# Designing a minibinder for a bacterial six-bladed beta-propeller

The binder covers a surface built mostly from the loops of a bacterial six-bladed beta-propeller. Aromatic and aliphatic side chains lie here among charged groups and backbone atoms available for hydrogen bonding.

Target sequence: MASVHLIAWAFMLLWMGAADRVLASAWTVQLTLMRDTIEDAMIMPSALFIDQEREQYYVVDSGKNRLLSFNRQGALLNVFNAGGALKTPFDMVRTEDGMIWVVEKGRNSLTSIDLLGKKTTPHTLRSREGAVYPHRLETDGEQLFVQDSASGDIIVYDSGLREQQRFVCTECSQGFFDFKVASGKIWALDWLGKSVYVLAMSGTVEMTIRLGDEVTYPVSLALGPGGYLFVLDRHSRQVVVFDPDGAFKYRLLQQGIATGQLYYPVEILFDPWDGMCIVDEGNARVEVYQQ

Starting binder, a helical protein of 82 residues: MKRKMRLLKHNFDVKIMQVKQKIGEKNVDGKDLKLELEKIVEKEAQKQVKKENKEEGFEELKNFIESLLNSERYQEILEKIS

Co-folded model of the target and the binder:
């Protein structure tokens, strides 16, 4: 009775490469990060940070000017709003020293939050080329990688906010937009040019992946299992997957409001437990998928 | 020219985020929000043209602003309030 199902699956797997067959298996929602009442619902969640050491998910709720923390089982732990002082927080990281760093679009700042010292301090970033307009933020644990909307570059700062390095995209249409630091490299997205640049830490472009007509609005990217590139398309409401050589392979997910469906998603990343995490702005939730 | 376009996009995106915050705080008629969004983008575009002493690049900036108004981000707001 189960034999017919197994034979059909075997045929599908035989027509795909071995790695592609594993990666094409269904992704299902294991966890949803959201609030359960209308008055407490998120408005425009914009980012997720995964605190591996503490096994927590931090969600930036831009629309309510707050940060939320959830445990690994999806239970809310804390809500932080700096006494109402945050102004359109967009992205965040937590560095190894415990400091929280927040990009605030409403202040054009990179804001430090010292939870133990109970101090929230906005900082105006500068570079050799003038004022910095932070957008996406990453950390390697100590340093801050800041995507600058003005230059289109990624600028690296130490904990004292001194510029250490700069990654420049000379071939980009509008510069980098989203990026991830993964596998000792930077995977950086040019949304208008529909391309991903893989950069060595030296700044050398090691690879360019042309997304082409496979995407409409590539808003975010993540490096997933097998070295496959997962590109979140905000307008098709799908994930578009490319192999390690940059070839298009398949699409995942679909538009909608039901569990597992997307509505104008804004960020994708993988957690350390092989969860595909999607910040689904239009559905006011974060969903964690497993294969 | 690329820097000016990046800053215009940045300012446009921040204005869109601020509009979405206002939608979430209040029930606002979608037609009024479209008009308000168009006014915000037009005003920001004219500020940028004034700053640049309009002669060179005015049409390019105007065309870029019009492409932002037709952009996927603007369309997503229209769908949300429709």
């Amino acid at each position: 009775m189960a034999s017919v199902h197994l034979i059909a699956w075997a045929f599908m797997l035989l027509w795909m490469g071995a790695a592609d067959r594993v990666l094409a298996s269904a992704w299902t929602v294991q966890l949803t990060l959201m609030r359960d009442t209308i008055e407490d619902a998120m408005i425009m969640p914009s980012a997720l940070f995964i605190d591996q050491e503490r096994e927590q998910y931090y969600v930036v709720d831009s629309g309510k000017n707050r940060l939320l923390s959830f445990n690994r089982q999806g239970a809310l732990l804390n809500v932080f709003n700096a006494g109402g002082a945050l102004k359109t927080p967009f992205d965040m990281v937590r560095t190894e020293d415990g400091m929280i760093w927040v990009v605030e679009k409403g202040r054009n700042s990179l804001t430090s939050i010292d939870l133990l010292g109970k101090k929230t301090t906005p900082h105006t970033l500068r570079s050799r080329e003038g004022a910095v307009y932070p957008h996406r933020l990453e950390t390697d644990g100590e340093q801050l990688f800041v995507q600058d909307s003005a230059s289109g570059d990624i600028i690296v700062y130490d904990s004292g906010l001194r510029e250490q390095q700069r990654f420049v995209c000379t071939e980009c249409s509008q510069g980098f937009f989203d990026f991830k630091v993964a596998s000792g490299k930077i995977w950086a997205l040019d949304w208008l040019g529909k391309s991903v640049y893989v950069l060595a830490m030296s700044g050398t472009v090691e690879m360019t992946i042309r997304l082409g007509d496979e995407v409409t609005y590539p808003v975010s990217l993540a490096l997933g299992p097998g070295g496959y590139l997962f590109v979140l398309d905000r307008h098709s409401r799908q994930v578009v997957v490319f192999d390690p050589d940059g070839a298009f392979k398949y699409r995942l997910l679909q538009q909608g409001i039901a569990t597992g469906q997307l509505y104008y998603p804004v960020e994708i990343l993988f957690d350390p437990w092989d969860g595909m995490c999607i910040v689904d702005e239009g559905n006011a939730r974060v969903e964690v998928y497993q294969q | 020219m690329k820097r000016k376009m990046r800053l215009l996009k940045h300012n446009f995106d921040v204005k869109i985020m601020q509009v979405k915050q206002k939608i979430g705080e209040k029930n606002v008629d979608g037609k009024d929000l479209k008009l308000e969004l168009e006014k915000i983008v037009e005003k920001e575009a004219q500020k940028q043209v004034k700053k640049e002493n309009k002669e060179e690049g005015f049409e390019e900036l105007k065309n870029f602003i019009e492409s932002l108004l037709n952009s996927e981000r603007y369309q997503e707001i229209l769908e949300k309030i429709s």

Nothing here is measured: structures and outcomes alike are computed predictions.

At the start, binder helix 1 runs past target M44, Y133 and W191, while helix 4 meets target H235 and Y264. Each design is made from, and compared with, the best so far, called the parent. Substituted residues always belong to the binder, and their contact partners to the target.

## Design 1: M17Y, E72V, E79L

M17 rests against target M44, T88, F90 and K105. E72 touches Y217 and H235, while E79 forms a salt bridge with R237 and hydrogen-bonds to Y264.

Engineered into the parent, these substitutions greatly loosen predicted binding and are dropped. No reliable complex emerges, so crowding by tyrosine and loss of the salt bridge are only possible causes.

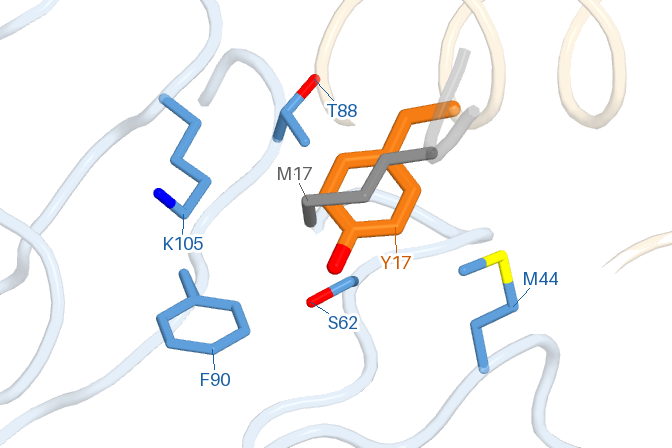
M17Y near target M44, T88, F90 and K105, with the old side chain gray, the new one orange and target residues blue. Dashes in these pictures mark polar contacts in a single prediction; only those that persist from model to model count as bonds in the text.

## Design 2: K2A, R3E, K9E

K2 hydrogen-bonds to the backbone of target C172, R3 touches A150, and K9 lies against W191.

The predicted consequence for complex formation is a large loss, and the parent stays. The binder cannot be placed with confidence. Perhaps this end of helix 1 tolerates a swing toward negative charge poorly.

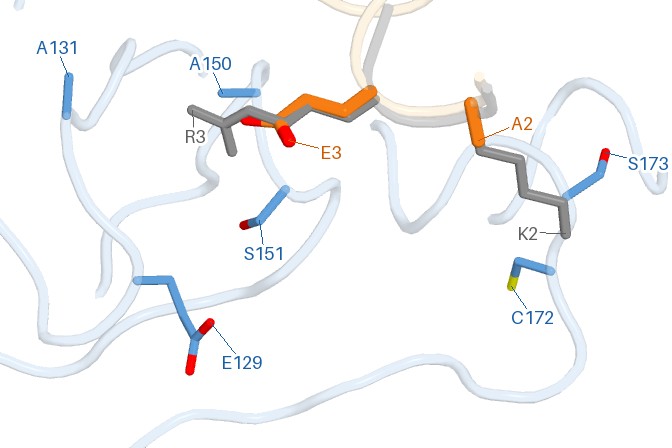
K2A and R3E near target E129, A150 and C172.

## Design 3: L7Y, E72W, E79M

L7 sits against target Y133 and A150. E72 contacts Y217 and H235, and E79 engages R237 and Y264.

If the binder undergoes these substitutions, its complex is expected to form far less readily, so they are discarded. The binding geometry is uncertain. The larger rings may not fit, and methionine cannot replace a salt bridge.

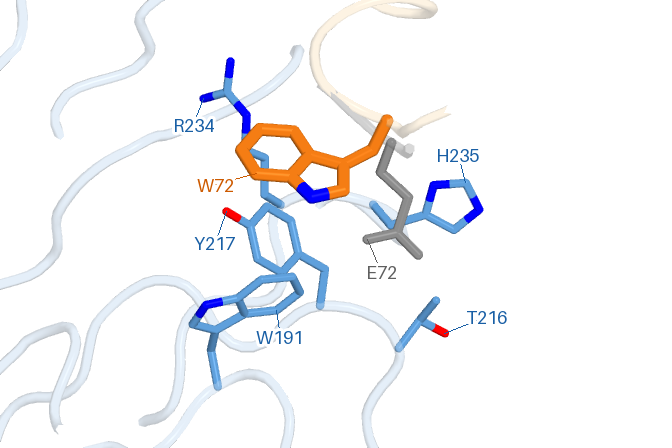
E72W near target W191, Y217 and H235.

## Design 4: Q21N, E76Q, E79L

Q21 hydrogen-bonds to target N65, T88 and the S62 backbone. E76 and E79 pair with R234 and R237, respectively.

Predicted binding moves downward, and the parent stands. N21 only grazes G63 and K64, Q76 brushes Y264, and L79 has no lasting contact. Asparagine is probably too short for glutamine's hydrogen bonds, and the lost salt bridges may add to the cost.

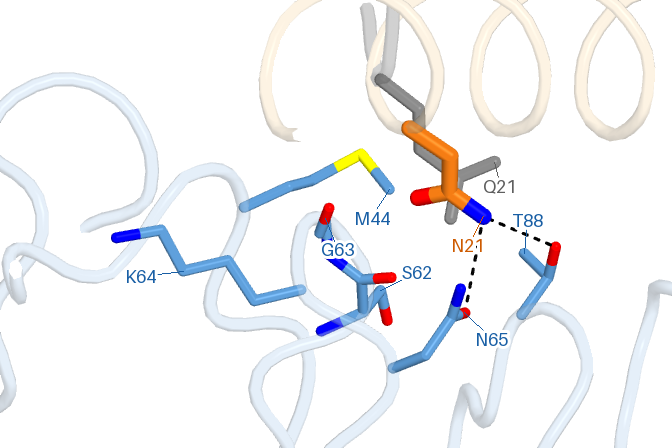
Q21N near target S62, G63, N65 and T88.

## Design 5: R6M, L7H, Q21K

R6 hydrogen-bonds to the backbone of target A150 and S151. L7 touches Y133 and A150, and Q21 bonds to S62, N65 and T88.

These substitutions render the binder far less potent in the prediction and are dropped. No dependable placement results, but disrupting hydrogen bonds near both ends of helix 1 plausibly unseats it.

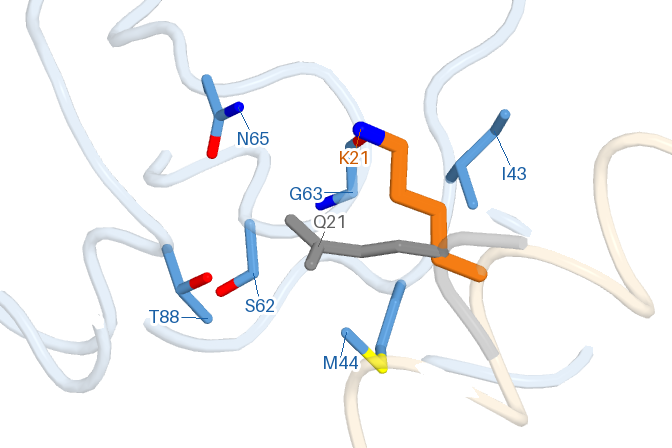
Q21K near target S62, N65 and T88.

## Design 6: H10Y, K31Y, L35M

H10 lies against target Y133 and S149. K31 and L35, in helix 2, have no persistent partners.

Built into the parent, the substitutions greatly tighten predicted binding, and this design becomes the parent. Y10 keeps histidine's contacts, adds K105 and hydrogen-bonds to N108. Y31 bonds to E281 and the I43 backbone, while M35 meets Y264 and E281. Binder E42 and V49 also reach target H235 and L192. Tyrosine's longer reach and the recruitment of helix 2 may both contribute.

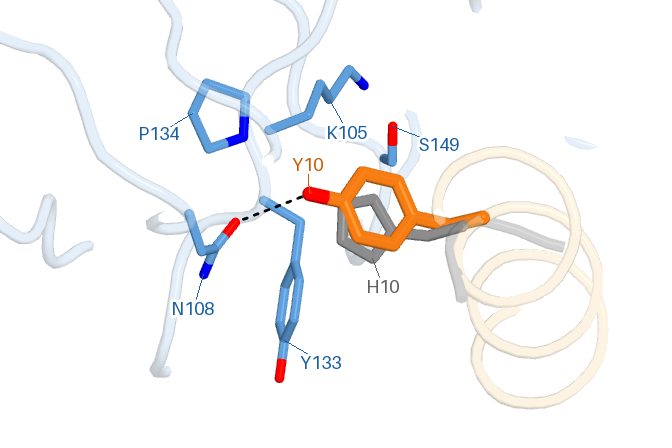
H10Y near target K105, N108, Y133 and S149.

## Design 7: K39E, Q46M, V49L

K39 touches target H235, close to the likewise positive R237. Q46 contacts W191 and L192 and bonds to the T216 backbone. V49 touches Q174 and L192.

The computed result for complex formation is a gain, and all three are carried forward. E39 forms a salt bridge with R237 and hydrogen-bonds to Y264. M46 trades the backbone bond for added packing against K194 and Y217, while L49 keeps valine's partners. Turning repulsion into attraction probably helps, as may covering the aromatic patch with a nonpolar chain.

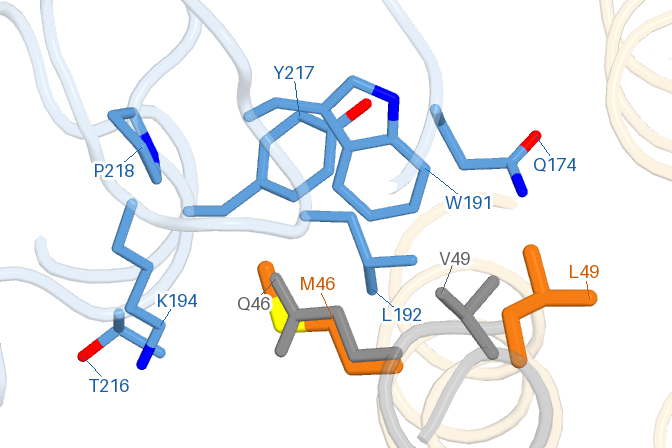
Q46M and V49L near target Q174, W191, L192 and Y217.

## Design 8: R3Y, A45G, L49I

R3 contacts target A150, A45 skims W191 and L192, and L49 meets Q174 and L192.

With these substitutions, the complex is predicted to form less readily, so the parent remains. Y3 and I49 keep the same partners, while G45 loses touch. Glycine may destabilize helix 2, where binder M46 and K50 also lose some packing.

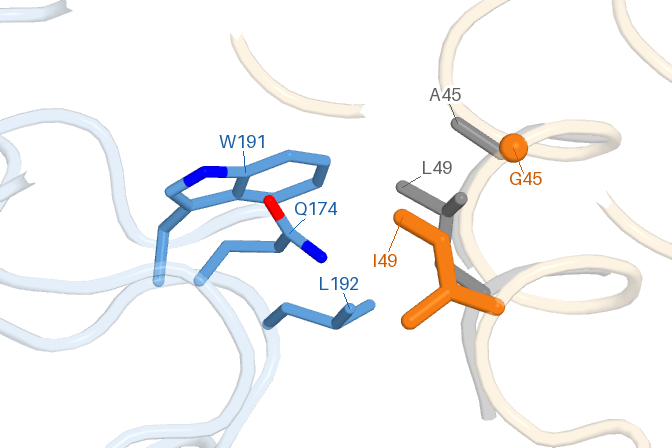
L49I and A45G near target Q174, W191 and L192.

## Design 9: M17R, K20M, M35Y

M17 lies among target M44, T88, F90 and K105. K20 touches M44 and pairs with E281, near R234. M35 contacts Y263, Y264 and G282.

Predicted binding shows no clear shift, and the parent is retained. M20 gives up the E281 salt bridge, but binder R17 and K34 each form one, and Y35 hydrogen-bonds to the same glutamate. These gains may offset the losses, which include hydrogen bonds from binder K2, Y10 and Y31.

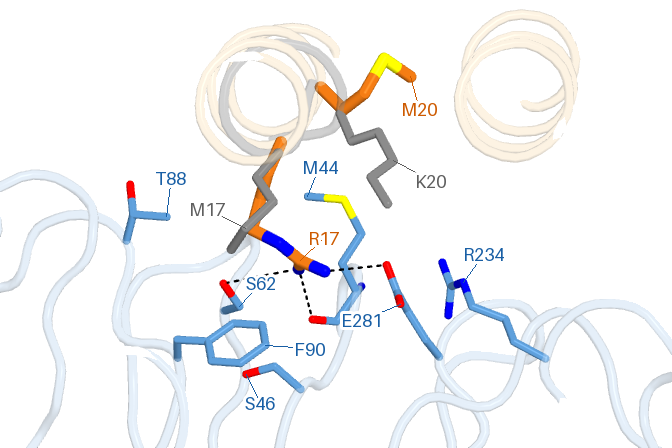
M17R and K20M near target M44, S62, R234 and E281.

## Design 10: M17F, Y31R, M35N

M17 occupies the patch around target F90, Y31 bonds to I43 and E281, and M35 covers Y263, Y264 and G282.

The substitutions lower the binder's modelled potency and are set aside. F17 loses K105, R31 finds no stable partner, and N35 retains only Y264. Helix 2 probably suffers from both lost hydrogen bonds and thinner packing.

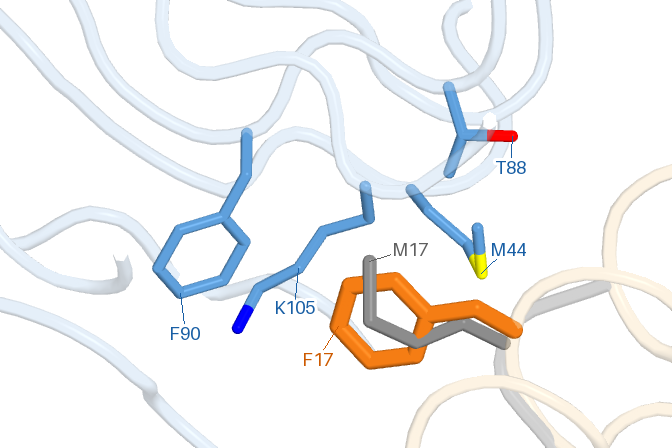
M17F near target M44, T88, F90 and K105.

## Design 11: Y10H, E39K, M46Q

Each substitution restores a starting residue. Y10 bonds to target N108, E39 pairs with R237, and M46 spans W191, L192, K194 and Y217.

Introduced into the parent, they loosen predicted binding and are not kept. H10 loses N108 and K105, K39 again faces a like charge, and Q46 exchanges some packing for its T216 bond. This supports the earlier interpretations without separating the three effects.

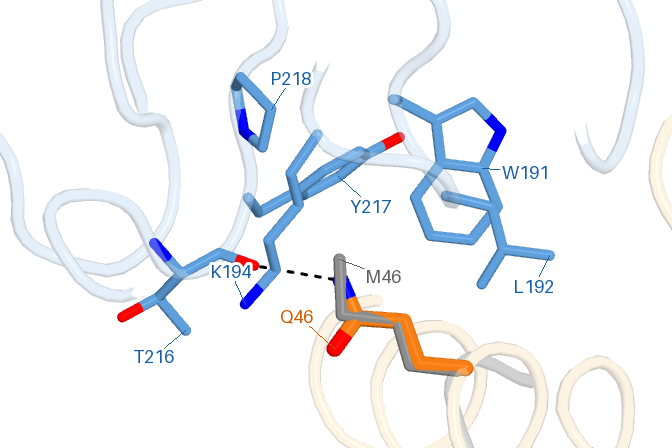
M46Q near target W191, L192, T216 and Y217.

## Design 12: R6F, L7V, L49I

R6 lies along the target loop from S149 to G152, bonding to its backbone. L7 touches Y133 and A150, and L49 touches Q174 and L192.

The expected effect on complex formation is a loss, leaving the parent in place. F6 still contacts the loop but cannot donate arginine's hydrogen bonds, a likely cost. V7 keeps leucine's partners, while I49 loses Q174.

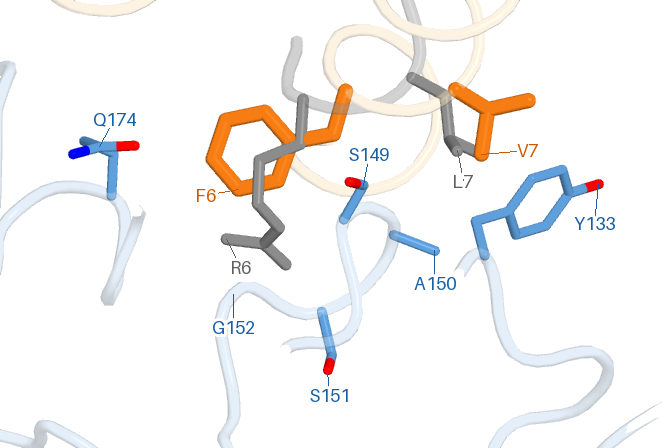
R6F and L7V near target Y133, A150, S151 and Q174.

## Design 13: K20L, Y31F, E36Y

K20 and Y31 both engage target E281, and Y31 also bonds to the I43 backbone. E36 only brushes Y264.

If the binder takes these substitutions, its modelled complex forms less readily, so they are dropped. L20 keeps only M44, and Y36 makes no sustained contact. F31 settles against Y263, Y264, E281 and G282 but lacks tyrosine's hydroxyl. Packing apparently does not repay the lost polar bonds.

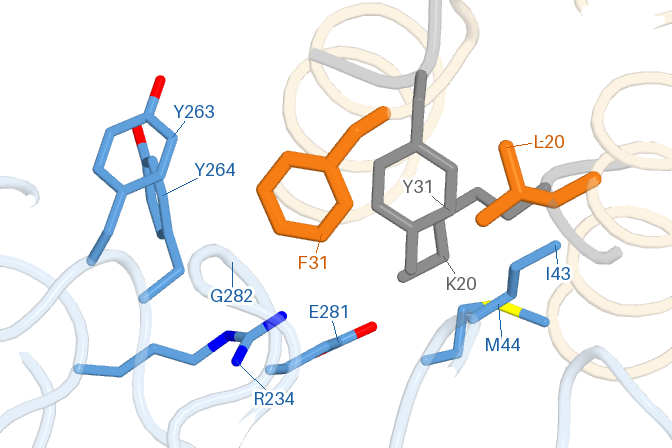
Y31F and K20L near target I43, M44, Y264 and E281.

## Design 14: L7I, E25S, D32M

L7 contacts target Y133 and A150, E25 grazes I43 and G63, and D32 rests on Y263.

Predicted binding moves sharply downward, and the parent stays. I7 and M32 keep the same partners, and S25 remains peripheral. Although binder K2 loses its bond to target C172, the contacts do not explain so large a drop.

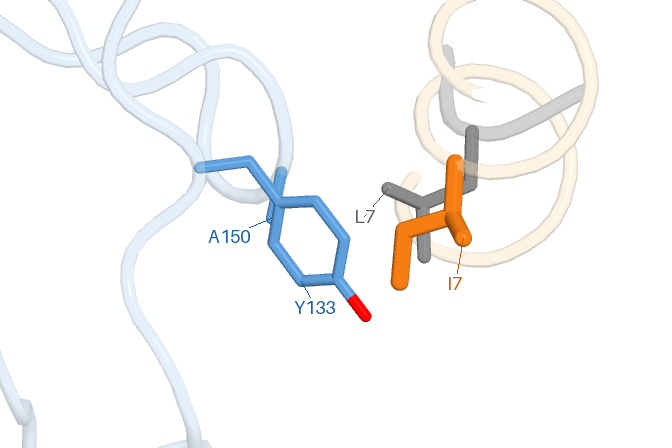
L7I near target Y133 and A150.

## Design 15: K34A, K50L, E56K

K50 touches target L192, close to the positive K194. K34 and E56 have no regular contact with the target.

These substitutions render the binder more potent in the prediction, and all are kept. L50 still touches L192, while A34 and K56 stay off the interface. Relief of charge repulsion is a plausible reason, though the other two substitutions may act indirectly.

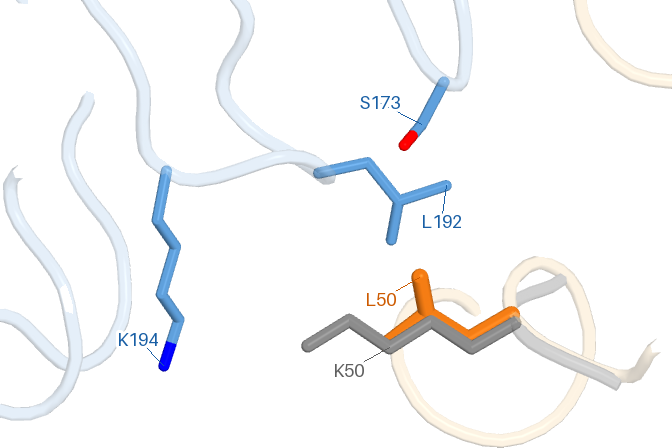
K50L near target S173, L192 and K194.

## What this target wants from a binder

Design 15 is the best overall, with far better predicted binding than the start. It combines H10Y, K31Y, K34A, L35M, K39E, Q46M, V49L, K50L and E56K. In its confidently modelled interface, helices 1 and 2 make the contacts, and helix 4 no longer takes part.

Final sequence: MKRKMRLLKYNFDVKIMQVKQKIGEKNVDGYDLAMELEEIVEKEAMKQLLKENKEKGFEELKNFIESLLNSERYQEILEKIS

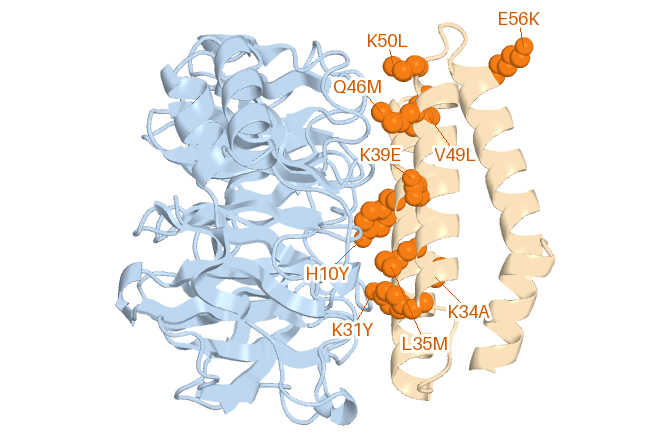
The final complex, with the target pale blue, the binder pale orange and side chains that differ from the start as orange spheres.

Because substitutions come in groups, preferences at single positions are inferences. On helix 1, the predictions favor hydrogen-bonding side chains with enough reach: R6 for the target backbone at A150 and S151, Y10 for target N108, and Q21 for target S62, N65 and T88. Binder L7 and M17 supply packing between them, and K20 pairs with target E281, although arginine at 17 may be able to assume that role.

On helix 2, they favor the Y31 hydroxyl toward target E281, a sizeable side chain such as M35 against target Y264, and the acidic E39 opposite target R237. Nonpolar binder residues M46, L49 and L50 suit the patch around target W191 and L192.

The predictions disfavor positive charge beside target R237 or K194, acidic replacements early in helix 1, and shortening or removing the hydrogen-bonding groups. Replacing binder L7, or putting glycine at 45 or isoleucine at 49, also calls for caution, since these appear only in designs with weaker predicted binding.